# Side-chain substitutions in a minibinder against GreA

The target was transcription elongation factor GreA from Mycoplasmatota.

Target sequence: MPNKEEKIYLTADSFKQYQERLQYLQEVLRPQVIEEIKEARNQGDLSENAEYDAARDKQATIENEITEIQHILDNYEIIKTQTNRQVSVVRIGSNVSVVSLKDDTVINFQIVGALDTDPFNGKISNTSPLAKAVIGRKAGEVVEVEAPNKYQVKIVHVG

Starting binder sequence: NDIIIQLFLEEYSSHREQMREVLERGGLGDPASRRRLRRLMFEYNLIMRKFKRALKEMAREAQ

In silico complex, binder last:
Amino acid sequence: MPNKEEKIYLTADSFKQYQERLQYLQEVLRPQVIEEIKEARNQGDLSENAEYDAARDKQATIENEITEIQHILDNYEIIKTQTNRQVSVVRIGSNVSVVSLKDDTVINFQIVGALDTDPFNGKISNTSPLAKAVIGRKAGEVVEVEAPNKYQVKIVHVG
Amino acid sequence: NDIIIQLFLEEYSSHREQMREVLERGGLGDPASRRRLRRLMFEYNLIMRKFKRALKEMAREAQ
């Protein structure tokens, strides 16, 4: 058990996308860059060939992405939809509404893993300052967000 | 809008701070620290791609 690692939280859609990306990297991009290396090798002296060096750098990028996605897919957990109607404690996967006490701005968001962060679509990471402040709390609580400009929010709704 | 930009900046600031903490504790010589930095950089690149895509969509919709 020397390699026990923290879980990487994914939505079901992101899990599928990583599987498809891994397959594409392995079946399409890796073979293509191998051919690019062979073609660059045939054009002359390999030790000073800029096309060969660029192809080798591209290969390294592809292999690194494969390694990262394999690690993600070996250590994931799917975020489950909250179904407990009587007690709504904020957790990863929760849909949360807060009011900023600084300017009365309403912020609606879902807490997701870092790999699924998308503030434009209301998804913030469980490691973000706002998520860290509200995780473990209930509606009605006022908490301070430890951002560079600190502010307080009141939790209005947890779903 | 302004809240969207604020949330992106908070995510960016959080990732920068996490990278700084790893560098202060282990630096580039420590294999565990290098793995953590690689993960944080991978996550950062995903966040920035989503931010760039969102800005392009906002500009296109404004046309």
């Amino acid at each position: 058990m020397p390699n026990k690692e923290e879980k990487i939280y994914l939505t079901a859609d992101s899990f599928k996308q990583y599987q498809e990306r891994l397959q594409y990297l392995q079946e399409v991009l890796r073979p293509q860059v191998i051919e690019e290396i062979k073609e660059a090798r045939n054009q002359g002296d390999l030790s000073e060939n800029a096309e060969y060096d660029a192809a080798r750098d591209k290969q390294a990028t592809i292999e690194n992405e494969i390694t990262e996605i394999q690690h993600i897919l070996d250590n994931y957990e799917i975020i489950k939809t909250q179904t407990n109607r009587q007690v709504s404690v904020v957790r990863i996967g929760s849909n949360v509404s807060v009011v900023s006490l600084k300017d009365d701005t309403v912020i609606n968001f879902q807490i997701v893993g870092a790999l699924d962060t998308d503030p434009f679509n209301g998804k913030i990471s469980n490691t973000s300052p706002l998520a860290k402040a509200v995780i473990g709390r209930k509606a009605g609580e006022v908490v301070e967000v430890e951002a560079p400009n600190k502010y307080q929010v009141k939790i209005v709704h947890v779903g | 809008n302004d809240i969207i930009i604020q949330l992106f900046l908070e995510e960016y600031s959080s990732h920068r701070e996490q990278m700084r903490e790893v560098l202060e504790r282990g630096g580039l010589g420590d294999p565990a620290s290098r793995r953590r930095l690689r993960r944080l950089m991978f996550e950062y690149n995903l966040i920035m791609r989503k931010f760039k895509r969102a800005l392009k969509e906002m500009a296109r919709e404004a046309q």

All structures and binding outcomes here were predicted by computer, and none was measured.

## Phe42 on the binder's second helix

In step 1, p.Ser13Ala/p.Phe42Met was expected to hurt binding relative to the starting design. Binder Ser13 had only grazed target Pro148, whereas Phe42 had nestled among target Tyr18, Glu68, Ile72 and Leu115. Flexible methionine may have filled this largely hydrophobic patch less well than a ring, but the variant could not be placed reliably.

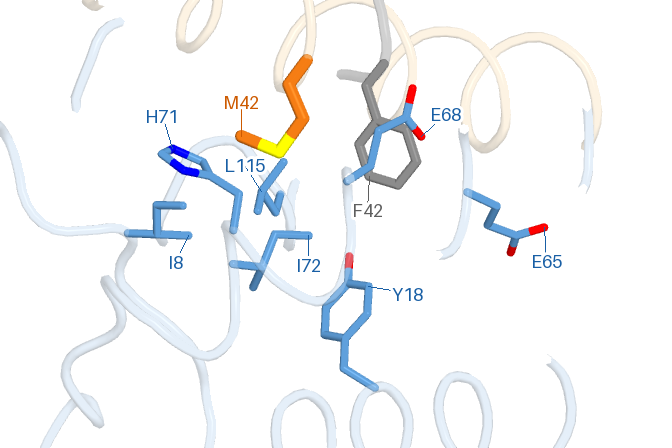
Close-up of p.Phe42Met with target Tyr18, Glu68, Ile72 and Leu115, showing the old side chain in gray, the new one in orange and target residues in blue. Each close-up shows one of several predicted models, with close polar atoms joined by dashes; the text goes by what most predictions agree on, which may be fewer bonds.

Step 2, p.Ile4Val/p.Phe42Val, was also expected to hurt. Both substitutions shrank hydrophobic side chains, including binder Ile4, which had rested on target Phe120 from the first helix. Lost packing was a plausible cause, although no dependable structure showed it.

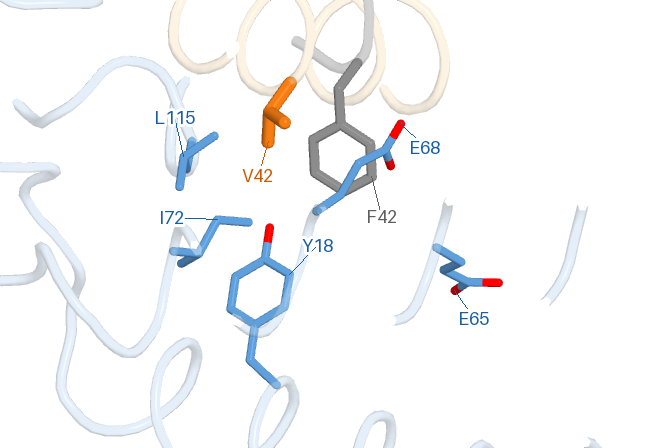
The p.Phe42Val substitution with target Tyr18, Glu68, Ile72 and Leu115.

## Glu10 and other contacts along the binder's helices

Step 3 introduced p.Phe8Val/p.Glu10Tyr, a pair expected to hurt. On the first helix, binder Phe8 had lain against target Pro119 and Phe120. Glu10 had met target Pro129, Ala147 and Tyr151, hydrogen-bonding to the last. The new contacts were uncertain, but valine offered less surface and tyrosine lacked glutamate's carboxylate.

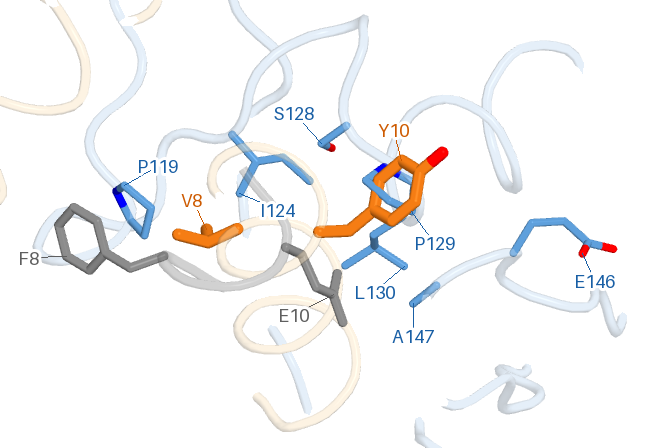
The p.Phe8Val/p.Glu10Tyr variant overlaid on the earlier pose, with target Pro119, Pro129 and Ala147.

The substitutions of step 4, p.Leu7Ser/p.Glu10His, were expected to hurt. Small, polar serine probably could not replace binder Leu7 against target Pro119, and histidine may not have kept the bond to target Tyr151. The variant's position was too uncertain to check either idea.

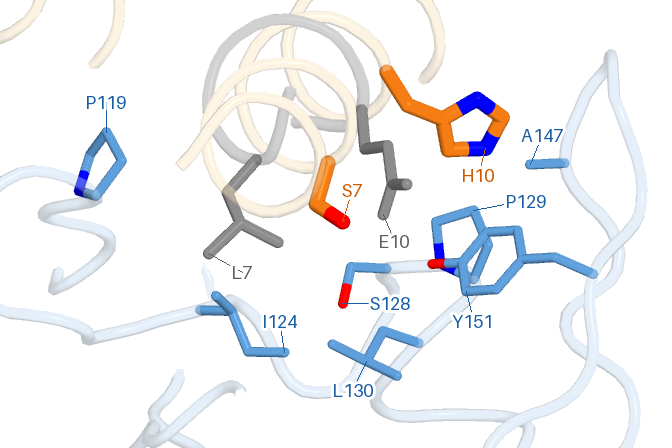
View of p.Leu7Ser/p.Glu10His with target Pro119, Pro129 and Tyr151.

Step 5 combined p.Glu10Tyr/p.Phe42Val and was expected to hurt. It altered a polar contact on the binder's first helix and a hydrophobic one on the second, and gave no trustworthy complex. Both substitutions had appeared in unfavorable pairs before, but neither was tested alone.

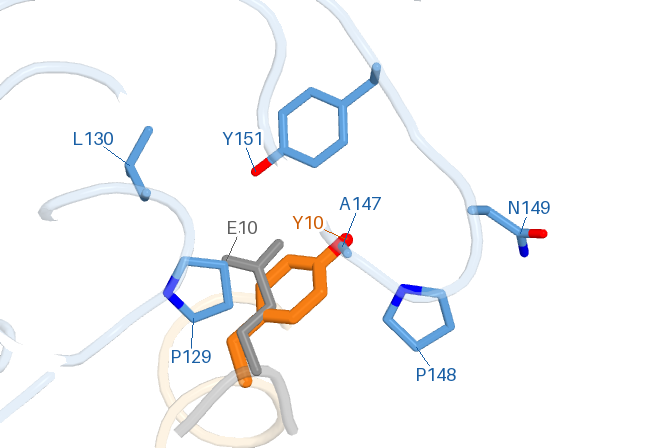
The p.Glu10Tyr substitution with target Pro129, Ala147 and Tyr151.

In step 6, p.Glu10Met/p.Lys50Met was expected to hurt. Binder Lys50, on the second helix, had hydrogen-bonded to the backbone of target Leu115 and Thr117 while lying against Asp118. Methionine kept a long side chain at both positions without a charged tip, suggesting that at least one tip mattered. The new arrangement remained unresolved.

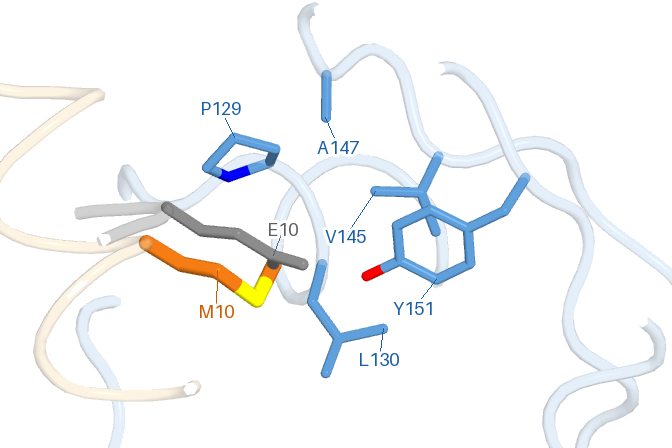
Close-up of p.Glu10Met with target Pro129, Ala147 and Tyr151.

Step 7 tested p.Arg39Glu/p.Glu43Leu, which was expected to hurt. On the second helix, binder Arg39 had touched target Ile8 and hydrogen-bonded to His71, while binder Glu43 had rested on target Ala114 and Leu115. Reversing the charge at position 39 may have caused repulsion from nearby target Glu68, though no reliable pose supported this.

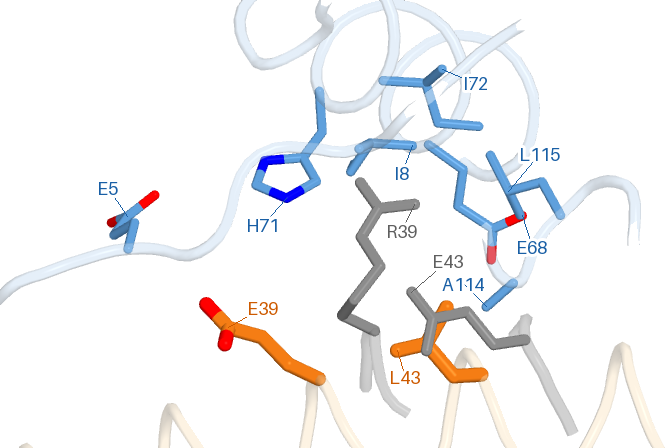
View of p.Arg39Glu/p.Glu43Leu with target Ile8, Glu68, His71, Ala114 and Leu115.

## Around target Pro119 and Phe120

For step 8, p.Leu7Phe/p.Gln18His was expected to hurt. Binder Leu7 had sat against target Pro119, and binder Gln18 had only brushed target Thr127. A ring at position 7 may have been too bulky for the first helix to settle, but the variant's placement was unclear.

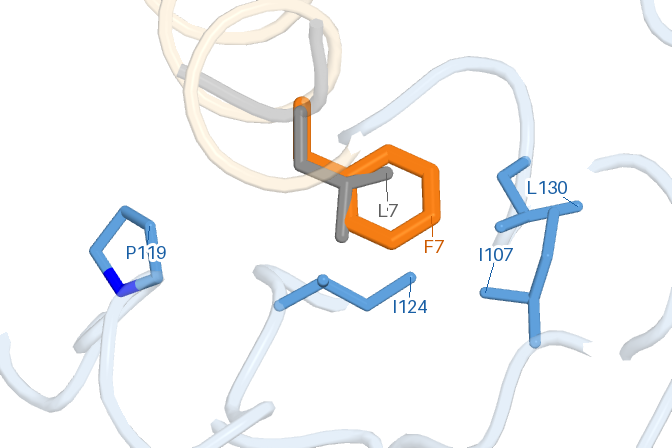
The p.Leu7Phe substitution with target Ile107, Pro119, Ile124 and Leu130.

Step 9 brought p.Leu46Ile/p.Ala54Glu, likewise expected to hurt. On the second helix, binder Leu46 had made only faint contact with target Tyr18 and Leu115, whereas Ala54 had lain against target Phe120. A larger, charged residue might have fitted poorly beside that ring, although the variant yielded no credible complex.

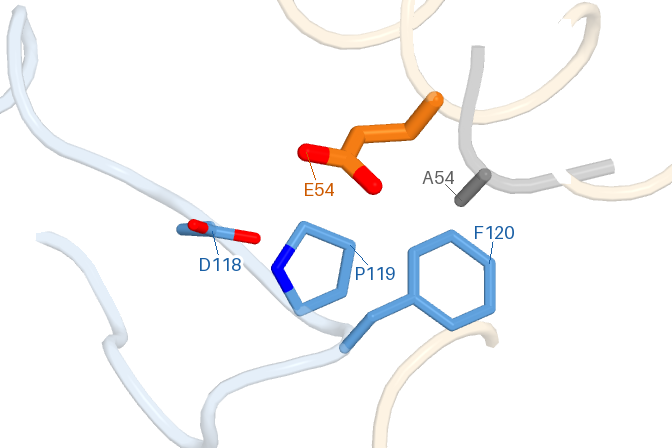
Close-up of p.Ala54Glu with target Asp118, Pro119 and Phe120.

The pair in step 10, p.Gln6Leu/p.Phe8Pro, was expected to hurt. Binder Gln6 had scarcely reached target Tyr151. Proline removed the ring that had covered target Pro119 and Phe120 and, lacking a backbone amide hydrogen, may also have distorted the first helix. The new contacts could not be assigned.

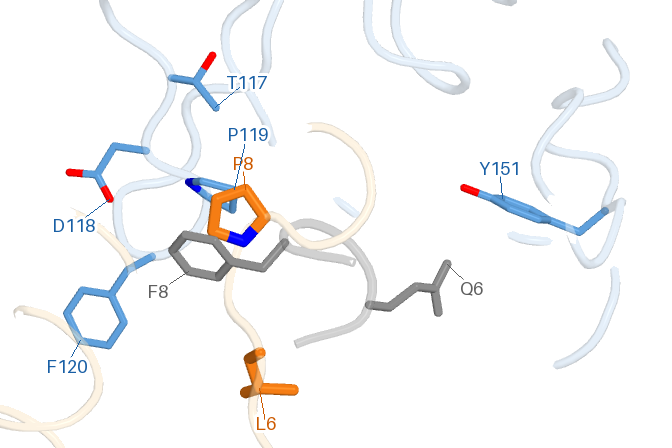
The p.Gln6Leu/p.Phe8Pro variant overlaid on the earlier pose, with target Pro119, Phe120 and Tyr151.

In step 11, p.Leu7Pro/p.Phe8Gly was expected to hurt. The binder's hydrophobic side chains against target Pro119 gave way to residues that generally destabilize helices. With no firm placement for the variant, lost packing could not be distinguished from a disturbed fold.

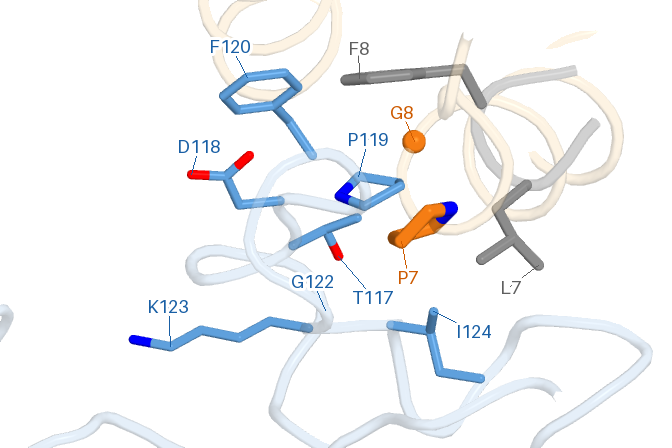
The p.Leu7Pro/p.Phe8Gly variant overlaid on the earlier pose, with target Pro119, Phe120 and Ile124.

Step 12 introduced p.Phe8Tyr/p.Glu61Arg, which was expected to help greatly. Binder Tyr8 kept the ring against target Pro119 and Phe120 and added hydrogen bonds to target Asp118 and the Phe120 backbone. Near the end of the second helix, Glu61 had made no steady contact and Arg61 only skimmed target Phe120, while binder Glu57 came to rest on that ring.

The tyrosine hydroxyl offered the likeliest explanation, since it engaged the loop's polar groups without sacrificing packing, but its effect was not isolated. Both substitutions were carried forward in the new running best.

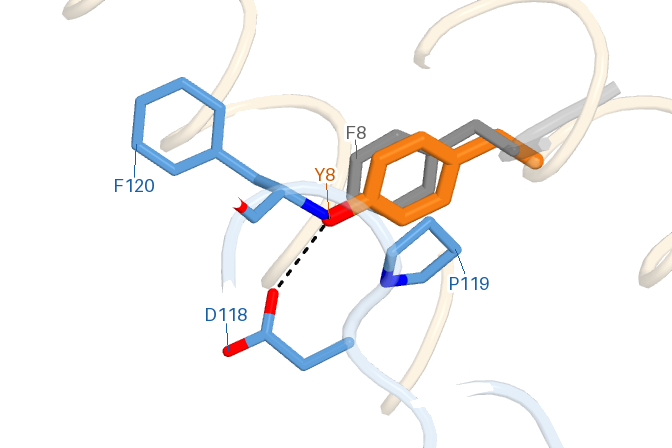
The p.Phe8Tyr substitution with target Asp118, Pro119 and Phe120.

Step 13 added p.Leu7Phe/p.Glu57Tyr and was expected to hurt severely. Binder Phe7 reached target Ile107 and Leu130 as well as Pro119, and Tyr57 stayed on target Phe120. However, binder Glu10 lost its packing and hydrogen bond with target Tyr151, and binder Glu11 lost a hydrogen bond to target Ser125. As in step 8, bulk at position 7 may have unsettled neighboring contacts.

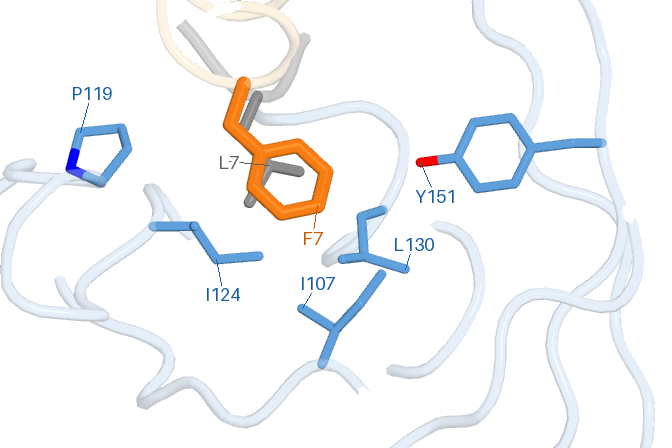
View of p.Leu7Phe with target Ile107, Pro119, Leu130 and Tyr151.

## Around target Glu68 and His71

In step 14, p.Arg39Gln/p.Ile47Leu was expected to make little difference. Binder Arg39 had formed a salt bridge with target Glu6 in the running best, besides its contacts with target Ile8 and His71. Gln39 made only glancing contacts. Binder Leu47 lay on target Thr117 as isoleucine had, and binder Lys50 gained a backbone hydrogen bond to target Leu115. Arginine therefore appeared dispensable, unless its loss was offset. Neither substitution was kept.

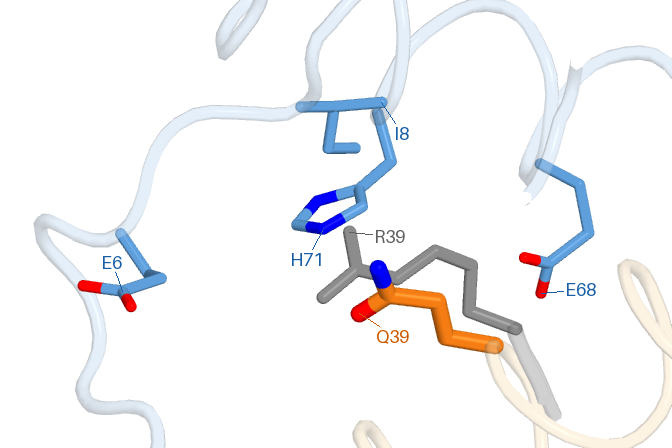
Close-up of p.Arg39Gln with target Glu6, Ile8, Glu68 and His71.

Step 15 tested p.Arg39Tyr/p.Glu43Val, a pair expected to help. Binder Tyr39 traded arginine's polar bonds for packing against target Ile8, His71 and Leu115, and Val43 retained glutamate's contacts with target Ala114 and Leu115. Elsewhere, binder Arg35 gained a salt bridge to target Glu68, while binder Tyr8 lost its packing and backbone hydrogen bond with target Phe120.

Uncharged side chains probably suited the largely nonpolar patch around target Leu115, though neither substitution could be credited alone. This variant became the running best.

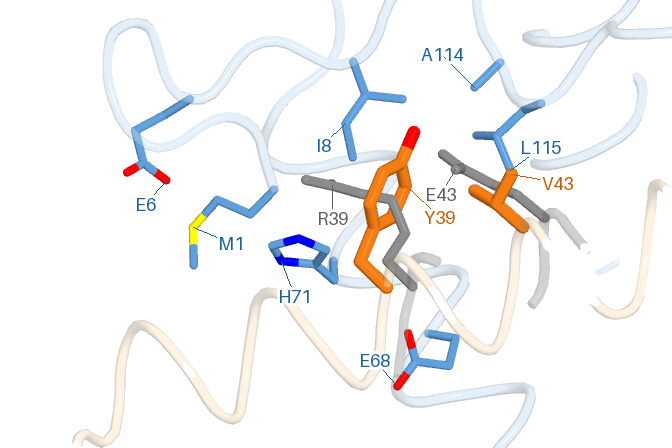
View of p.Arg39Tyr/p.Glu43Val with target Ile8, His71, Ala114 and Leu115.

The substitutions of step 16, p.Tyr8Phe/p.Arg35Ser, were expected to hurt. Binder Phe8 still met target Pro119 but could not hydrogen-bond to Asp118. Binder Ser35 kept contact with target Met1 and bonded to its backbone, yet lacked arginine's salt bridge to target Glu68 and its packing on His71. Losses at either position could have explained the result.

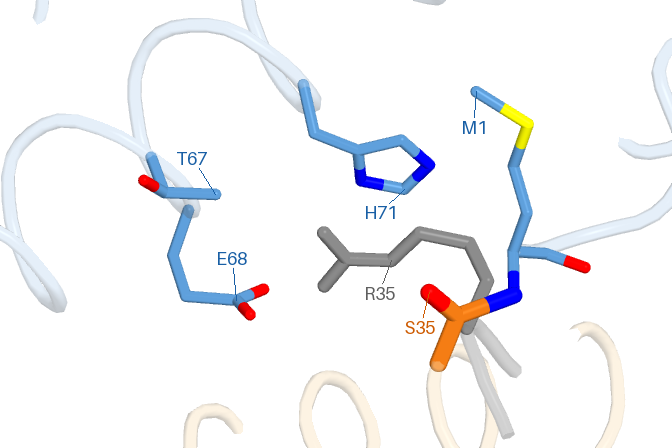
The p.Arg35Ser substitution with target Met1, Thr67, Glu68 and His71.

## Polar contacts at binder positions 6, 8 and 38

For step 17, p.Gln6Met/p.Ile47Thr was expected to leave binding about unchanged. Binder Met6 exchanged glutamine's hydrogen bonds to target Lys102 and Tyr151 for packing on Tyr151. Binder Ile47 had rested on target Thr117, which threonine hardly reached, but binder Leu46 gained contact with target Leu115. The gains and losses may have balanced, and the running best was retained.

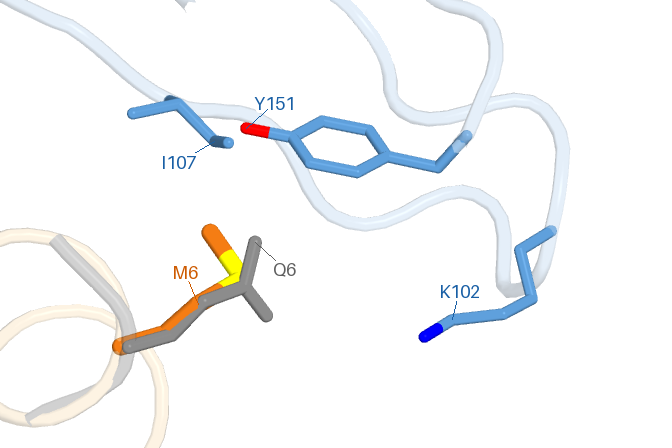
Close-up of p.Gln6Met with target Lys102, Ile107 and Tyr151.

Step 18 introduced p.Tyr8Gln/p.Arg38Phe, which was expected to hurt greatly. Binder Gln8 stayed on target Pro119 but did not bond to Asp118. Binder Phe38 leaned on target His71, giving up arginine's hydrogen bond to target Asn64 and salt bridge to Glu68.

The binder also shifted. Its Ile4, Leu7 and Glu11 gained contacts with target Pro119, Leu130 and Thr127, respectively, while its Gln6, Leu7 and Glu10 lost a hydrogen bond or packing with target Tyr151, Pro119 and Pro129. The removed polar bonds may have helped hold the helices in register.

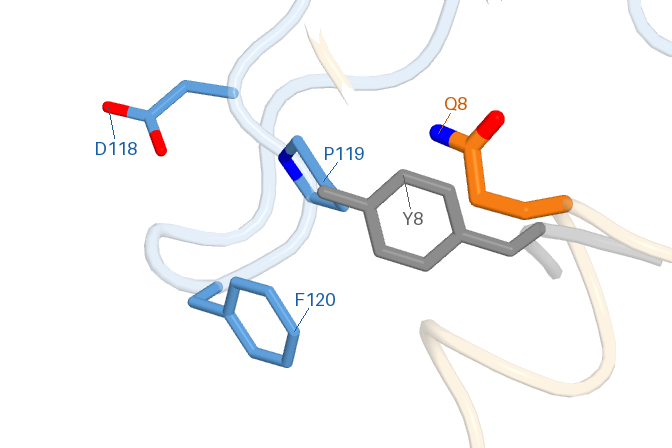
The p.Tyr8Gln substitution with target Asp118, Pro119 and Phe120.

## The whole interface

The best design came from step 15 and carried p.Phe8Tyr/p.Arg39Tyr/p.Glu43Val/p.Glu61Arg. It was predicted to bind far better than the starting design, and its interface was modelled with confidence.

Final binder sequence: NDIIIQLYLEEYSSHREQMREVLERGGLGDPASRRRLRYLMFVYNLIMRKFKRALKEMARRAQ

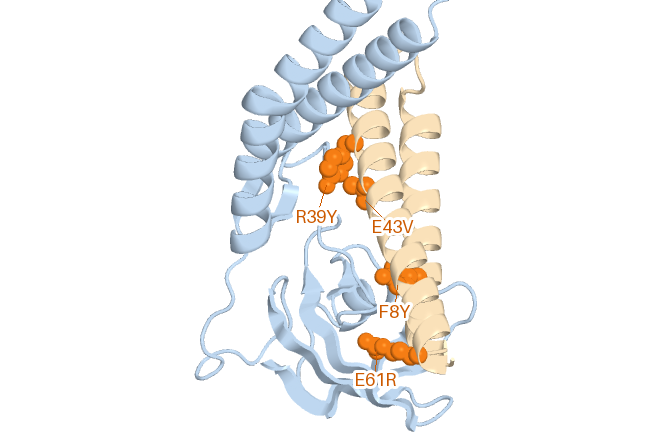
The final complex, with the target in pale blue, the binder in pale orange and side chains that differ from the start as orange spheres.

On the binder's first helix, the predictions favored tyrosine at position 8, with a ring for target Pro119 and a hydroxyl for Asp118. They also favored keeping the medium-sized Leu7 against target Pro119, and Glu10 and Glu11 hydrogen-bonded to target Tyr151 and Ser125.

On the second helix, they favored aromatic or nonpolar Tyr39, Phe42 and Val43 around target Leu115. Positive charges flanked this cluster, with Arg35 and Arg38 facing target Glu68 and Lys50 reaching the backbone of target Leu115 and Thr117. A small Ala54 sat against target Phe120, while binder positions 6 and 47 appeared more tolerant.

The predictions disfavored variants with proline or glycine in place of Leu7 or Phe8, phenylalanine at position 7, glutamate at 39 or 54, or no ring at 8 or 42. The same held for variants lacking the charge at position 10, 35, 38 or 50. Because substitutions always came in pairs, each single-position preference remained an inference.